Engineer: How does a small helical protein grip a surface made largely of loops, where hydrophobic side chains lie among charged groups and backbone amides that water can satisfy just as well? That is the problem posed by this site on a bacterial DUF1499 domain-containing protein.

The target sequence is: MKKVVLLSTLLIGLAGCSQGNQTMEDRTKKPCGDKPNCVSTQDTREQHNIAPFTLADGVSLSQIEAVILQQPRTKTAVKNDDYLRVEFTSKIMRFVDDLELKVEGNNLLVRSESRTGHSDFGVNRKRVDTLRAELTKAGLIE

The starting minibinder, 65 residues long, is: QQLDEIIGEALQDMDVEEIAKLLEELGMTPEQFARYVRKNFFQNPNYDGPDGRRIDALAAALAAQ

Structure prediction before any mutation:
């Protein structure tokens, strides 16, 4: 039916917007957006920047993953040879933040960003600070 | 700011009873808490989307403590 085809075209447009938030690719080299809900080793703006992570010799993403998953309400969403994305879900409101990690030589690129909202109340930066402390304690970064 | 960090930690890791005790210590009502979250998290103190209704449910649970 011609009417159904027209409605399908309109719905495709709406689905595209929604899919953009749910089908996440490796964003570790992309700058953050403008919202104060994202930090990255690759964003040079002070409000978004986090200090670099240098991997100790012989460290694998699996070792790093094991440290991350000790935090509550975490779930690995993507893992391959050089990339890891872990979802963090808040306790009451069930907001989801994405922590992304990419191995590039001896460097670990790190990005942490909230899916929704404007301000994250500093949560993504605190998450990265905690990760740095725990990886250092475990001897996984220098 | 300090309040943002306190609220962020509360939303991340605390249950309703823990948040209620925190709000009492801060001198903040459940309604003030809900407005603060709406204003800062959604940039809209009158946000009425699905997460807004969850904020209202949380505020009601806090008031019942």
């Amino acid at each position: 039916m011609k009417k159904v085809v027209l409605l399908s075209t309109l719905l495709i447009g709406l689905a595209g917007c929604s899919q953009g938030n749910q089908t996440m690719e490796d964003r570790t080299k992309k700058p953050c957006g403008d919202k104060p809900n994202c930090v990255s080793t690759q964003d040079t703006r002070e409000q978004h920047n986090i200090a670099p992570f240098t991997l100790a010799d012989g460290v694998s993403l699996s070792q790093i993953e094991a440290v991350i998953l000790q935090q509550p309400r975490t779930k690995t969403a993507v893992k391959n040879d050089d990339y890891l994305r872990v979802e963090f879900t808040s306790k009451i409101m069930r907001f989801v933040d994405d922590l992304e990690l990419k191995v590039e030589g001896n460097n670990l690129l790190v990005r942490s960003e909230s899916r929704t909202g404007h301000s994250d109340f500093g949560v993504n930066r605190k998450r990265v600070d905690t990760l740095r402390a725990e990886l250092t304690k475990a001897g996984l970064i220098e | 700011q300090q309040l943002d960090e306190i609220i962020g930690e509360a939303l991340q890791d605390m249950d309703v009873e823990e948040i209620a005790k925190l709000l009492e210590e801060l001198g903040m009502t459940p309604e003030q808490f809900a407005r603060y979250v709406r204003k800062n998290f959604f940039q809209n103190p009158n946000y009425d989307g699905p997460d807004g209704r969850r904020i209202d449910a949380l505020a009601a649970a806090l008031a019942a403590q």

Analyst: It has to cover the oily groups while giving any polar group it buries a new partner. Every structure and binding outcome here is a computational prediction, and none comes from an assay. Each step alters the parent sequence, meaning the best design so far, and only an improvement replaces that parent.

Engineer: What happens with L11N and M14W together?

Analyst: The pair is predicted to weaken binding greatly. In the parent, Leu11 of helix 1 rests against target Phe121, while the binder's loop residue Met14 grazes target Lys91 and Ile92. The variant cannot be placed reliably, so its contacts are unknown. Putting a polar amide beside an aromatic ring plausibly costs hydrophobic packing, but the tryptophan may also contribute. Neither substitution is kept.

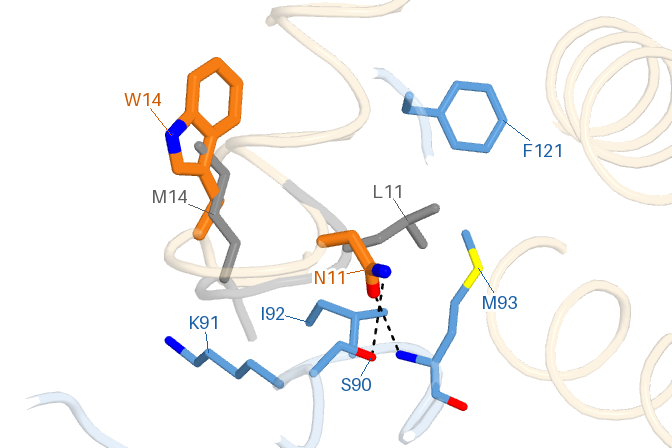
L11N and M14W near target Ser90, Lys91, Ile92, Met93 and Phe121, with old side chains gray, new ones orange and target residues blue. The close-ups each come from a single predicted structure, whose polar contacts are dashed; the text follows the consensus of the predictions, so the two can differ.

Engineer: What about G8Y, in helix 1?

Analyst: This variant is predicted to bind more weakly, so glycine stays. Gly8 only brushes target Phe121 and Val123, whereas tyrosine packs against both and reaches target Phe95 and Asp120. However, binder Ile7, Leu11 and Tyr36 all lose their hold on Phe121. The added ring seems to make its own contacts at its neighbours' expense.

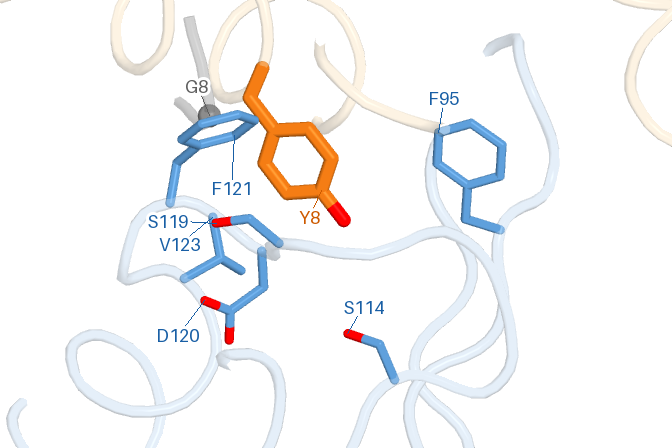
G8Y with target Phe95, Asp120, Phe121 and Val123.

Engineer: How does F41M fare, in helix 3?

Analyst: It is predicted to strengthen binding, and it enters the parent sequence. Binder Phe41 lies against target Phe95, Thr116, Gly117 and Phe121. Methionine retains the contacts with the aromatic rings and the main-chain hydrogen bond to target His118, though not the packing on Thr116 and Gly117. A flexible hydrophobic chain may settle against those rings more comfortably than a rigid phenyl group does.

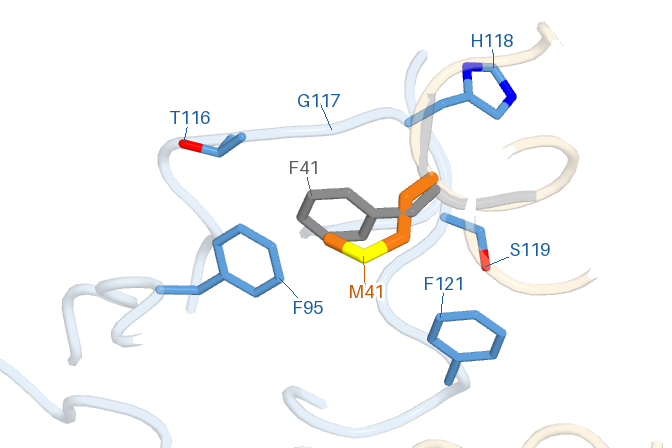
F41M among target Phe95, Thr116, Gly117, His118 and Phe121.

Engineer: And reversing a charge in helix 1 with E9R?

Analyst: Predicted binding is about the same, and the parent stands. Binder Glu9 forms a salt bridge with target Lys126, while arginine finds no lasting partner. That bridge may be worth little, as is common when water competes for both charges.

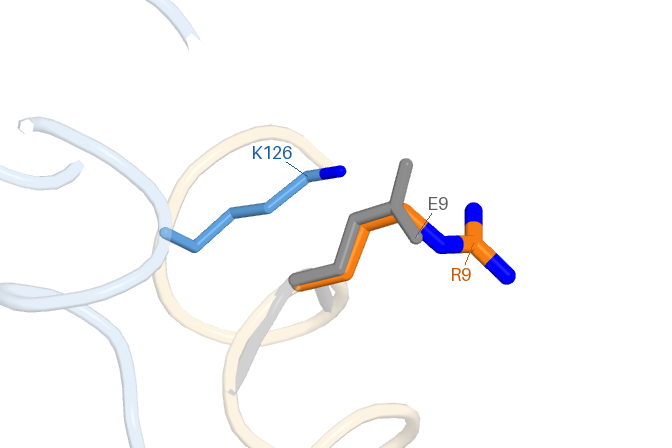
E9R beside target Lys126.

Engineer: The next step combines Q2T and L62I. What follows?

Analyst: The design is predicted to bind more tightly, and both substitutions carry forward. Position 2 is in the binder's N-terminal loop and position 62 is in helix 4. Neither engages the target steadily before or after, so the contacts do not explain the gain, and neither substitution can take the credit alone.

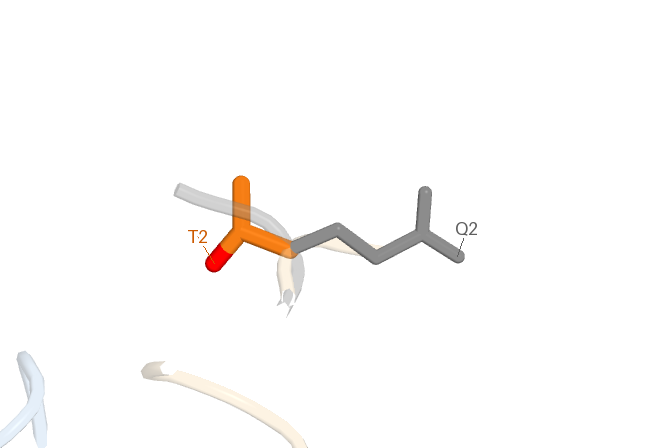
Q2T, with no target residue close enough to draw.

Engineer: What do M14E and V37W do?

Analyst: Together they are predicted to weaken binding sharply, and both are dropped. Where binder Met14 made only glancing contact, glutamate hydrogen-bonds to target Ser90 and the backbone of Lys91, Ile92 and Met93. In helix 3, Val37 touches target Phe121, and tryptophan adds target Met93. Meanwhile binder Gln12 loses its main-chain bond to target Lys91 and its contact with Val123, and binder Met41 leaves Phe121 for target Thr116 and Gly117. Burying a charge or fitting in a large ring could cost more than the new contacts return.

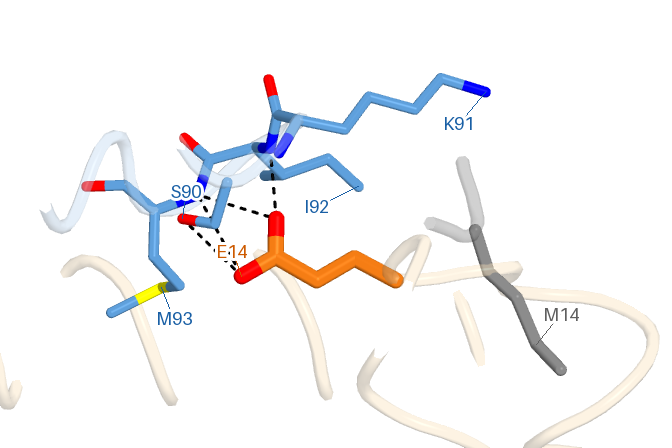
M14E alongside target Ser90, Lys91, Ile92 and Met93.

Engineer: What is the outcome of M41Y?

Analyst: Tyrosine is predicted to bind more weakly than methionine, which remains. It preserves the contacts with target Phe95, His118 and Phe121, adds packing against Thr116 and Gly117, and hydrogen-bonds to Thr116. Yet both aromatic residues at binder position 41 trail methionine, suggesting that fit matters more here than extra bonds. A hydroxyl must also shed water to make those bonds.

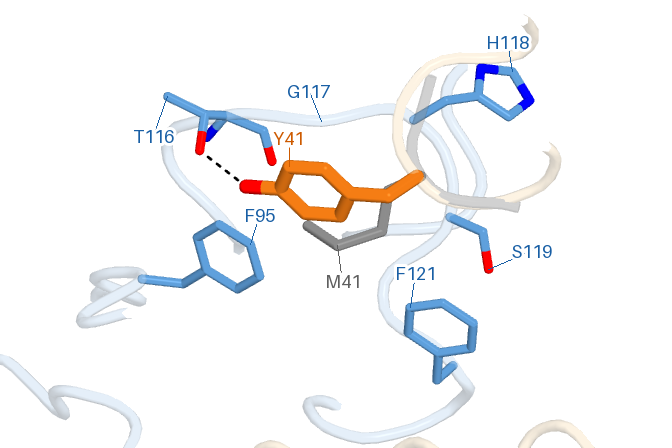
M41Y among target Phe95, Thr116, Gly117, His118 and Phe121.

Engineer: And I55W, in helix 4?

Analyst: It makes no appreciable difference to predicted binding, so isoleucine is retained. Binder Ile55 just reaches target Met93, while tryptophan lies against both Met93 and Phe95. There appears to be room for a large ring, but no net reward for supplying one.

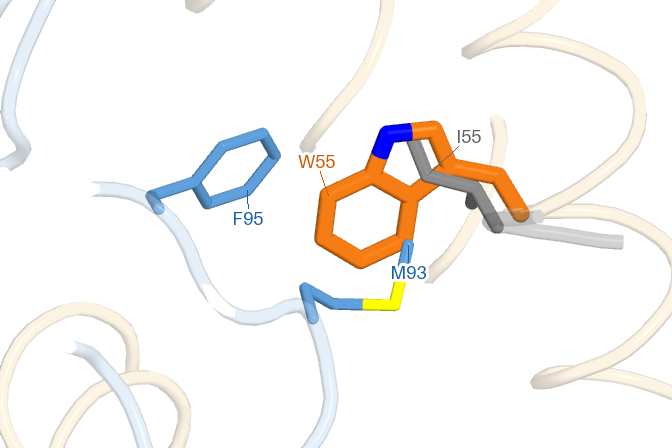
I55W next to target Met93 and Phe95.

Engineer: What about its neighbour, with R54F?

Analyst: That substitution is predicted to weaken binding and is set aside. Binder Arg54 both leans on target Met93 and donates a hydrogen bond to its backbone. Phenylalanine keeps the packing, but its side chain has no donor, so the missing bond is the likely cost.

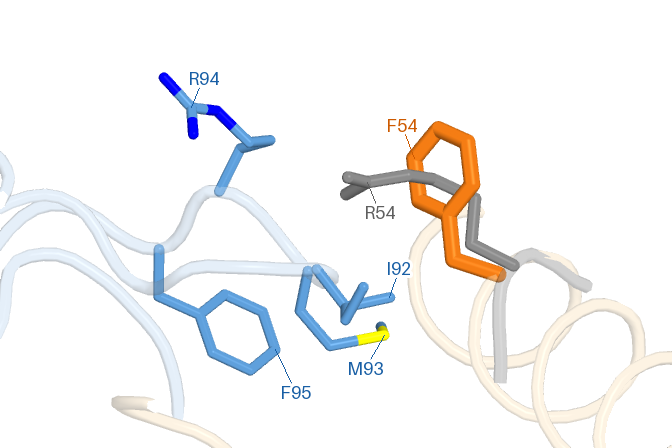
R54F with target Ile92, Met93, Arg94 and Phe95.

Engineer: How does the combination of M14Y and R54Q compare?

Analyst: It is predicted to bind far more weakly, leaving the parent sequence as it is. No dependable bound arrangement emerges to compare with binder Met14's light touch on target Lys91 and Ile92, or binder Arg54's bond to target Met93. Glutamine may be too short to preserve that bond, although this step cannot separate the two substitutions.

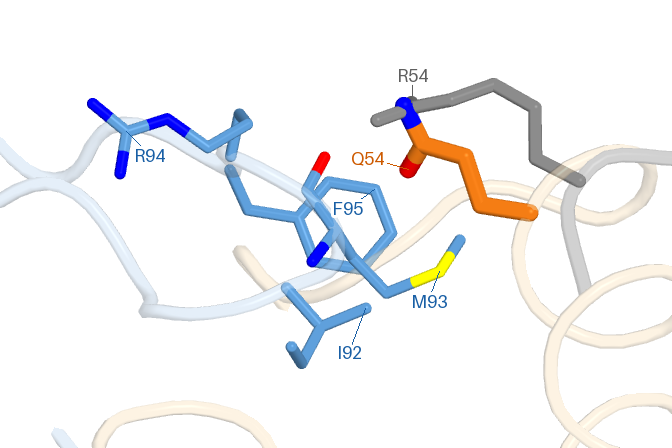
R54Q near target Ile92, Met93, Arg94 and Phe95, with the variant laid onto the earlier design's pose.

Engineer: Back in helix 1, what does I7R do?

Analyst: It is predicted to weaken binding severely and is not kept. Binder Ile7 sits against target Phe121, whereas arginine makes no persistent contact. Binder Asp4 and Val37 lose touch with that ring too. The inference is that Ile7 belongs to a hydrophobic cluster around Phe121 that loosens when a charged chain takes its place.

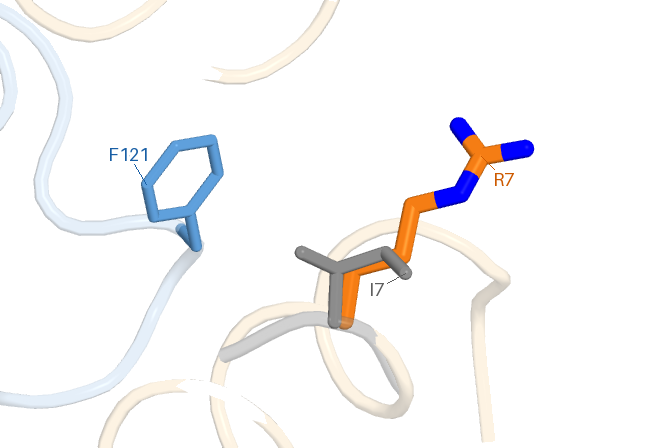
I7R beside target Phe121.

Engineer: And D15G, in the loop after that helix?

Analyst: Binding is predicted to stay roughly level, so the parent keeps aspartate. Either residue only skims target Lys91 and Ile92, although with glycine binder Met41 picks up target Thr116. The acidic side chain seems to contribute little.

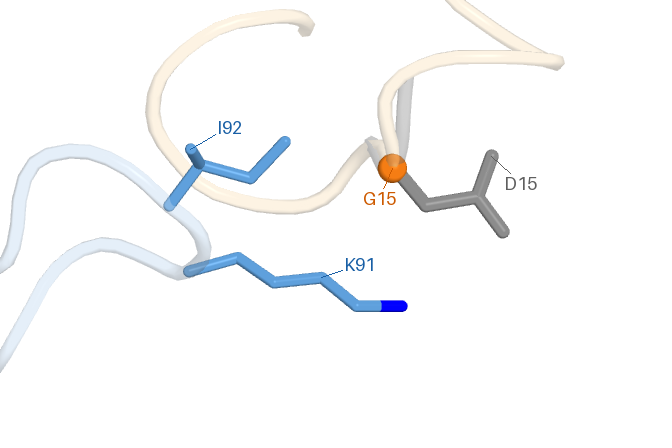
D15G near target Lys91 and Ile92.

Engineer: What comes of R38K, in helix 3?

Analyst: The lysine variant is predicted to bind more tightly and becomes the parent sequence. Neither side chain has a stable contact with the target, and the positive charge is conserved. Nearby, however, binder Met41 now packs against target Thr116 and Gly117 while still holding Phe95 and Phe121. The benefit may be indirect, through the way helix 3 seats itself.

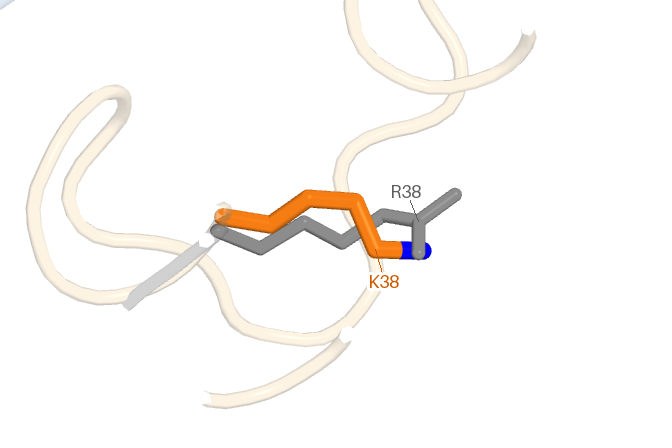
R38K, with no target residue near enough to be shown.

Engineer: What about Q43R, in the following loop?

Analyst: Predicted binding hardly moves, and glutamine stays. Binder Gln43 rests on target His118 and hydrogen-bonds to it. Arginine keeps only the packing, which suggests that this particular bond is dispensable.

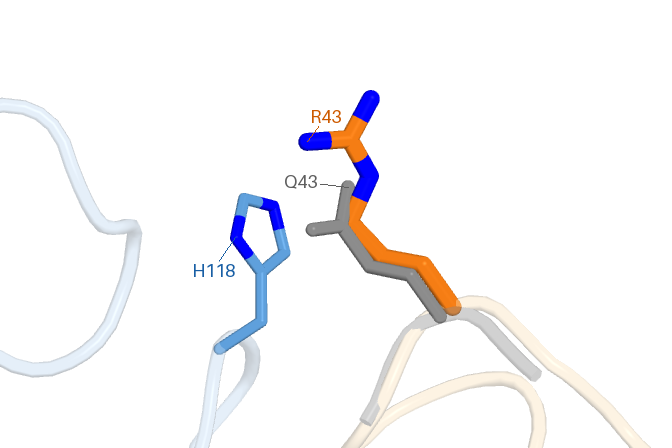
Q43R beside target His118.

Engineer: Suppose M14Y is paired with N40Y?

Analyst: The pair is predicted to bind about as well as the parent and is not adopted. Binder Tyr14 grazes target Lys91 and Ile92, as methionine does. In helix 3, Tyr40 loses Asn40's side-chain bond to target Ser119 but preserves the main-chain bond and the packing against target Phe121. Tolerance of Tyr14 here points toward R54Q in the earlier loss, though the parent and partner substitution both differ.

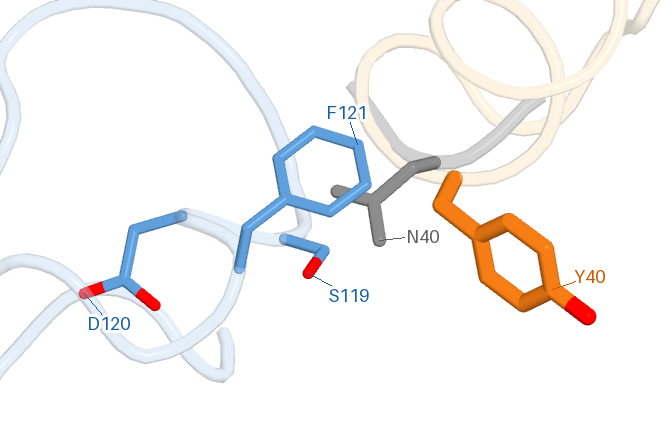
N40Y with target Ser119, Asp120 and Phe121.

Engineer: How do G8P and R54Q fare together?

Analyst: They are predicted to weaken binding drastically, and neither is retained. The variant has no trustworthy placement, so the fate of binder Gly8's approach to target Phe121 and Val123 is unknown. Proline could distort helix 1, since it lacks a backbone amide hydrogen, and glutamine could forfeit Arg54's bond to target Met93. Either or both may be responsible.

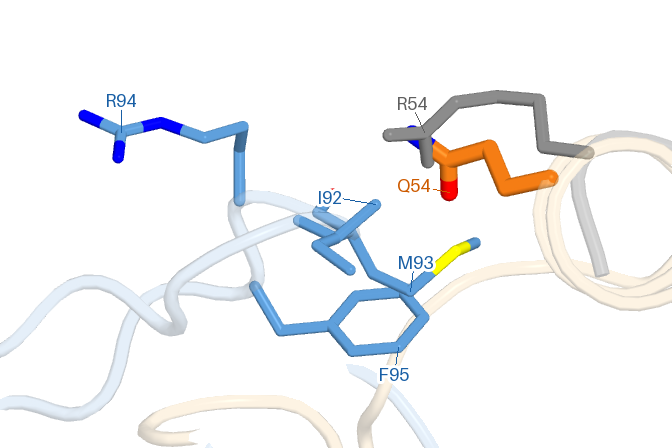
R54Q by target Ile92, Met93, Arg94 and Phe95, with this variant superimposed on the earlier design's pose.

Engineer: What does E9Y do?

Analyst: It leaves predicted binding essentially unchanged, so glutamate remains. The salt bridge to target Lys126 disappears, and tyrosine forms nothing steady in its place. As with arginine, this implies that binder position 9 carries little of the interface.

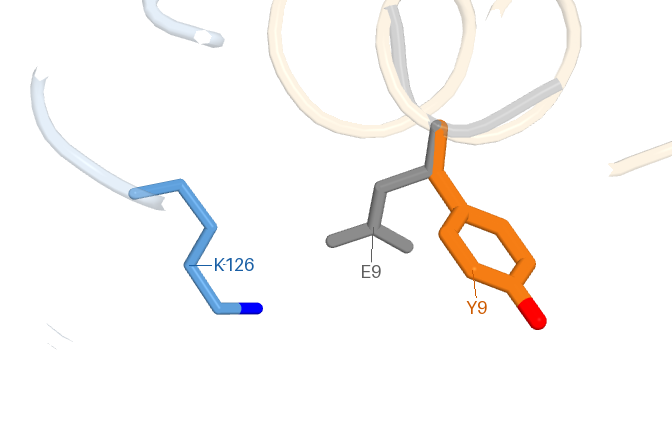
E9Y beside target Lys126.

Engineer: And F42Y, in helix 3?

Analyst: The variant and parent are predicted to bind similarly, and phenylalanine stays. Binder Phe42 contacts target Thr116, while tyrosine merely brushes target Phe95. Binder Met41 also slips off target Thr116 and Gly117 without evident cost, which cautions against crediting those contacts alone for the effect of R38K.

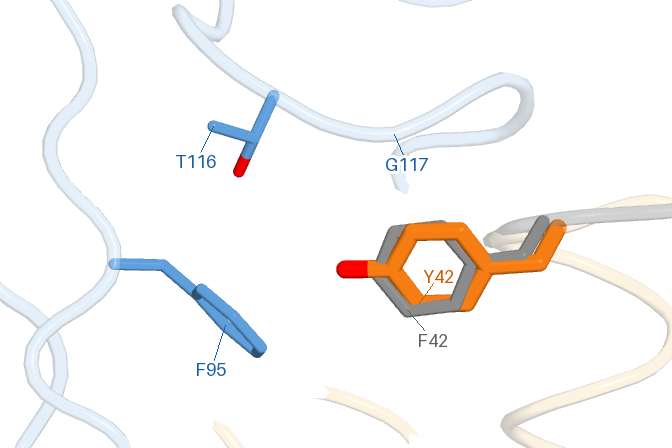
F42Y near target Phe95, Thr116 and Gly117.

Engineer: Which design is best overall?

Analyst: The one carrying Q2T, R38K, F41M and L62I. It is predicted to bind far more tightly than the start, and its interface is modelled with confidence.

Its sequence is: QTLDEIIGEALQDMDVEEIAKLLEELGMTPEQFARYVKKNMFQNPNYDGPDGRRIDALAAAIAAQ

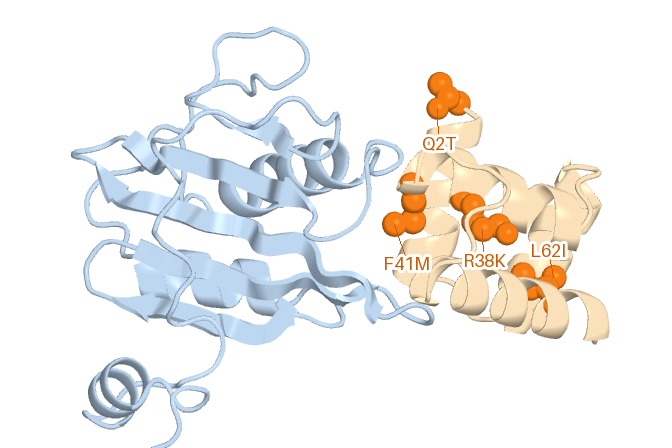
The whole final complex, with the target pale blue, the binder pale orange and side chains that differ from the start as orange spheres.

Engineer: So what does this target want from a binder?

Analyst: The predictions favor a largely hydrophobic enclosure for target Phe121, formed by binder Ile7, Leu11, Tyr36, Val37 and Met41, with Asp4 and Asn40 alongside. Position 7 does much better with isoleucine than arginine, position 8 prefers glycine to tyrosine, and position 41, which also meets target Phe95, prefers flexible methionine to either aromatic ring.

Around that centre, they favor hydrogen bonds to the target's backbone. Binder Gln12, Asn40 and Met41 pair through their main chains with target Lys91, Ser119 and His118. Position 54 appears to need a long donor such as arginine for the backbone of target Met93. Binder Leu58 covers target Ile92 and Met93, and binder Asp13 pairs with target Arg73, though no substitution probes either. Away from direct contact, the predictions favor binder Lys38 and the combination of Thr2 with Ile62, while positions 9, 15, 42, 43 and 55 accept the alternatives described without benefit.

They argue against polar replacements in the hydrophobic cluster, bulk and probably proline at position 8, and new contacts gained by displacing the side chains around target Phe121.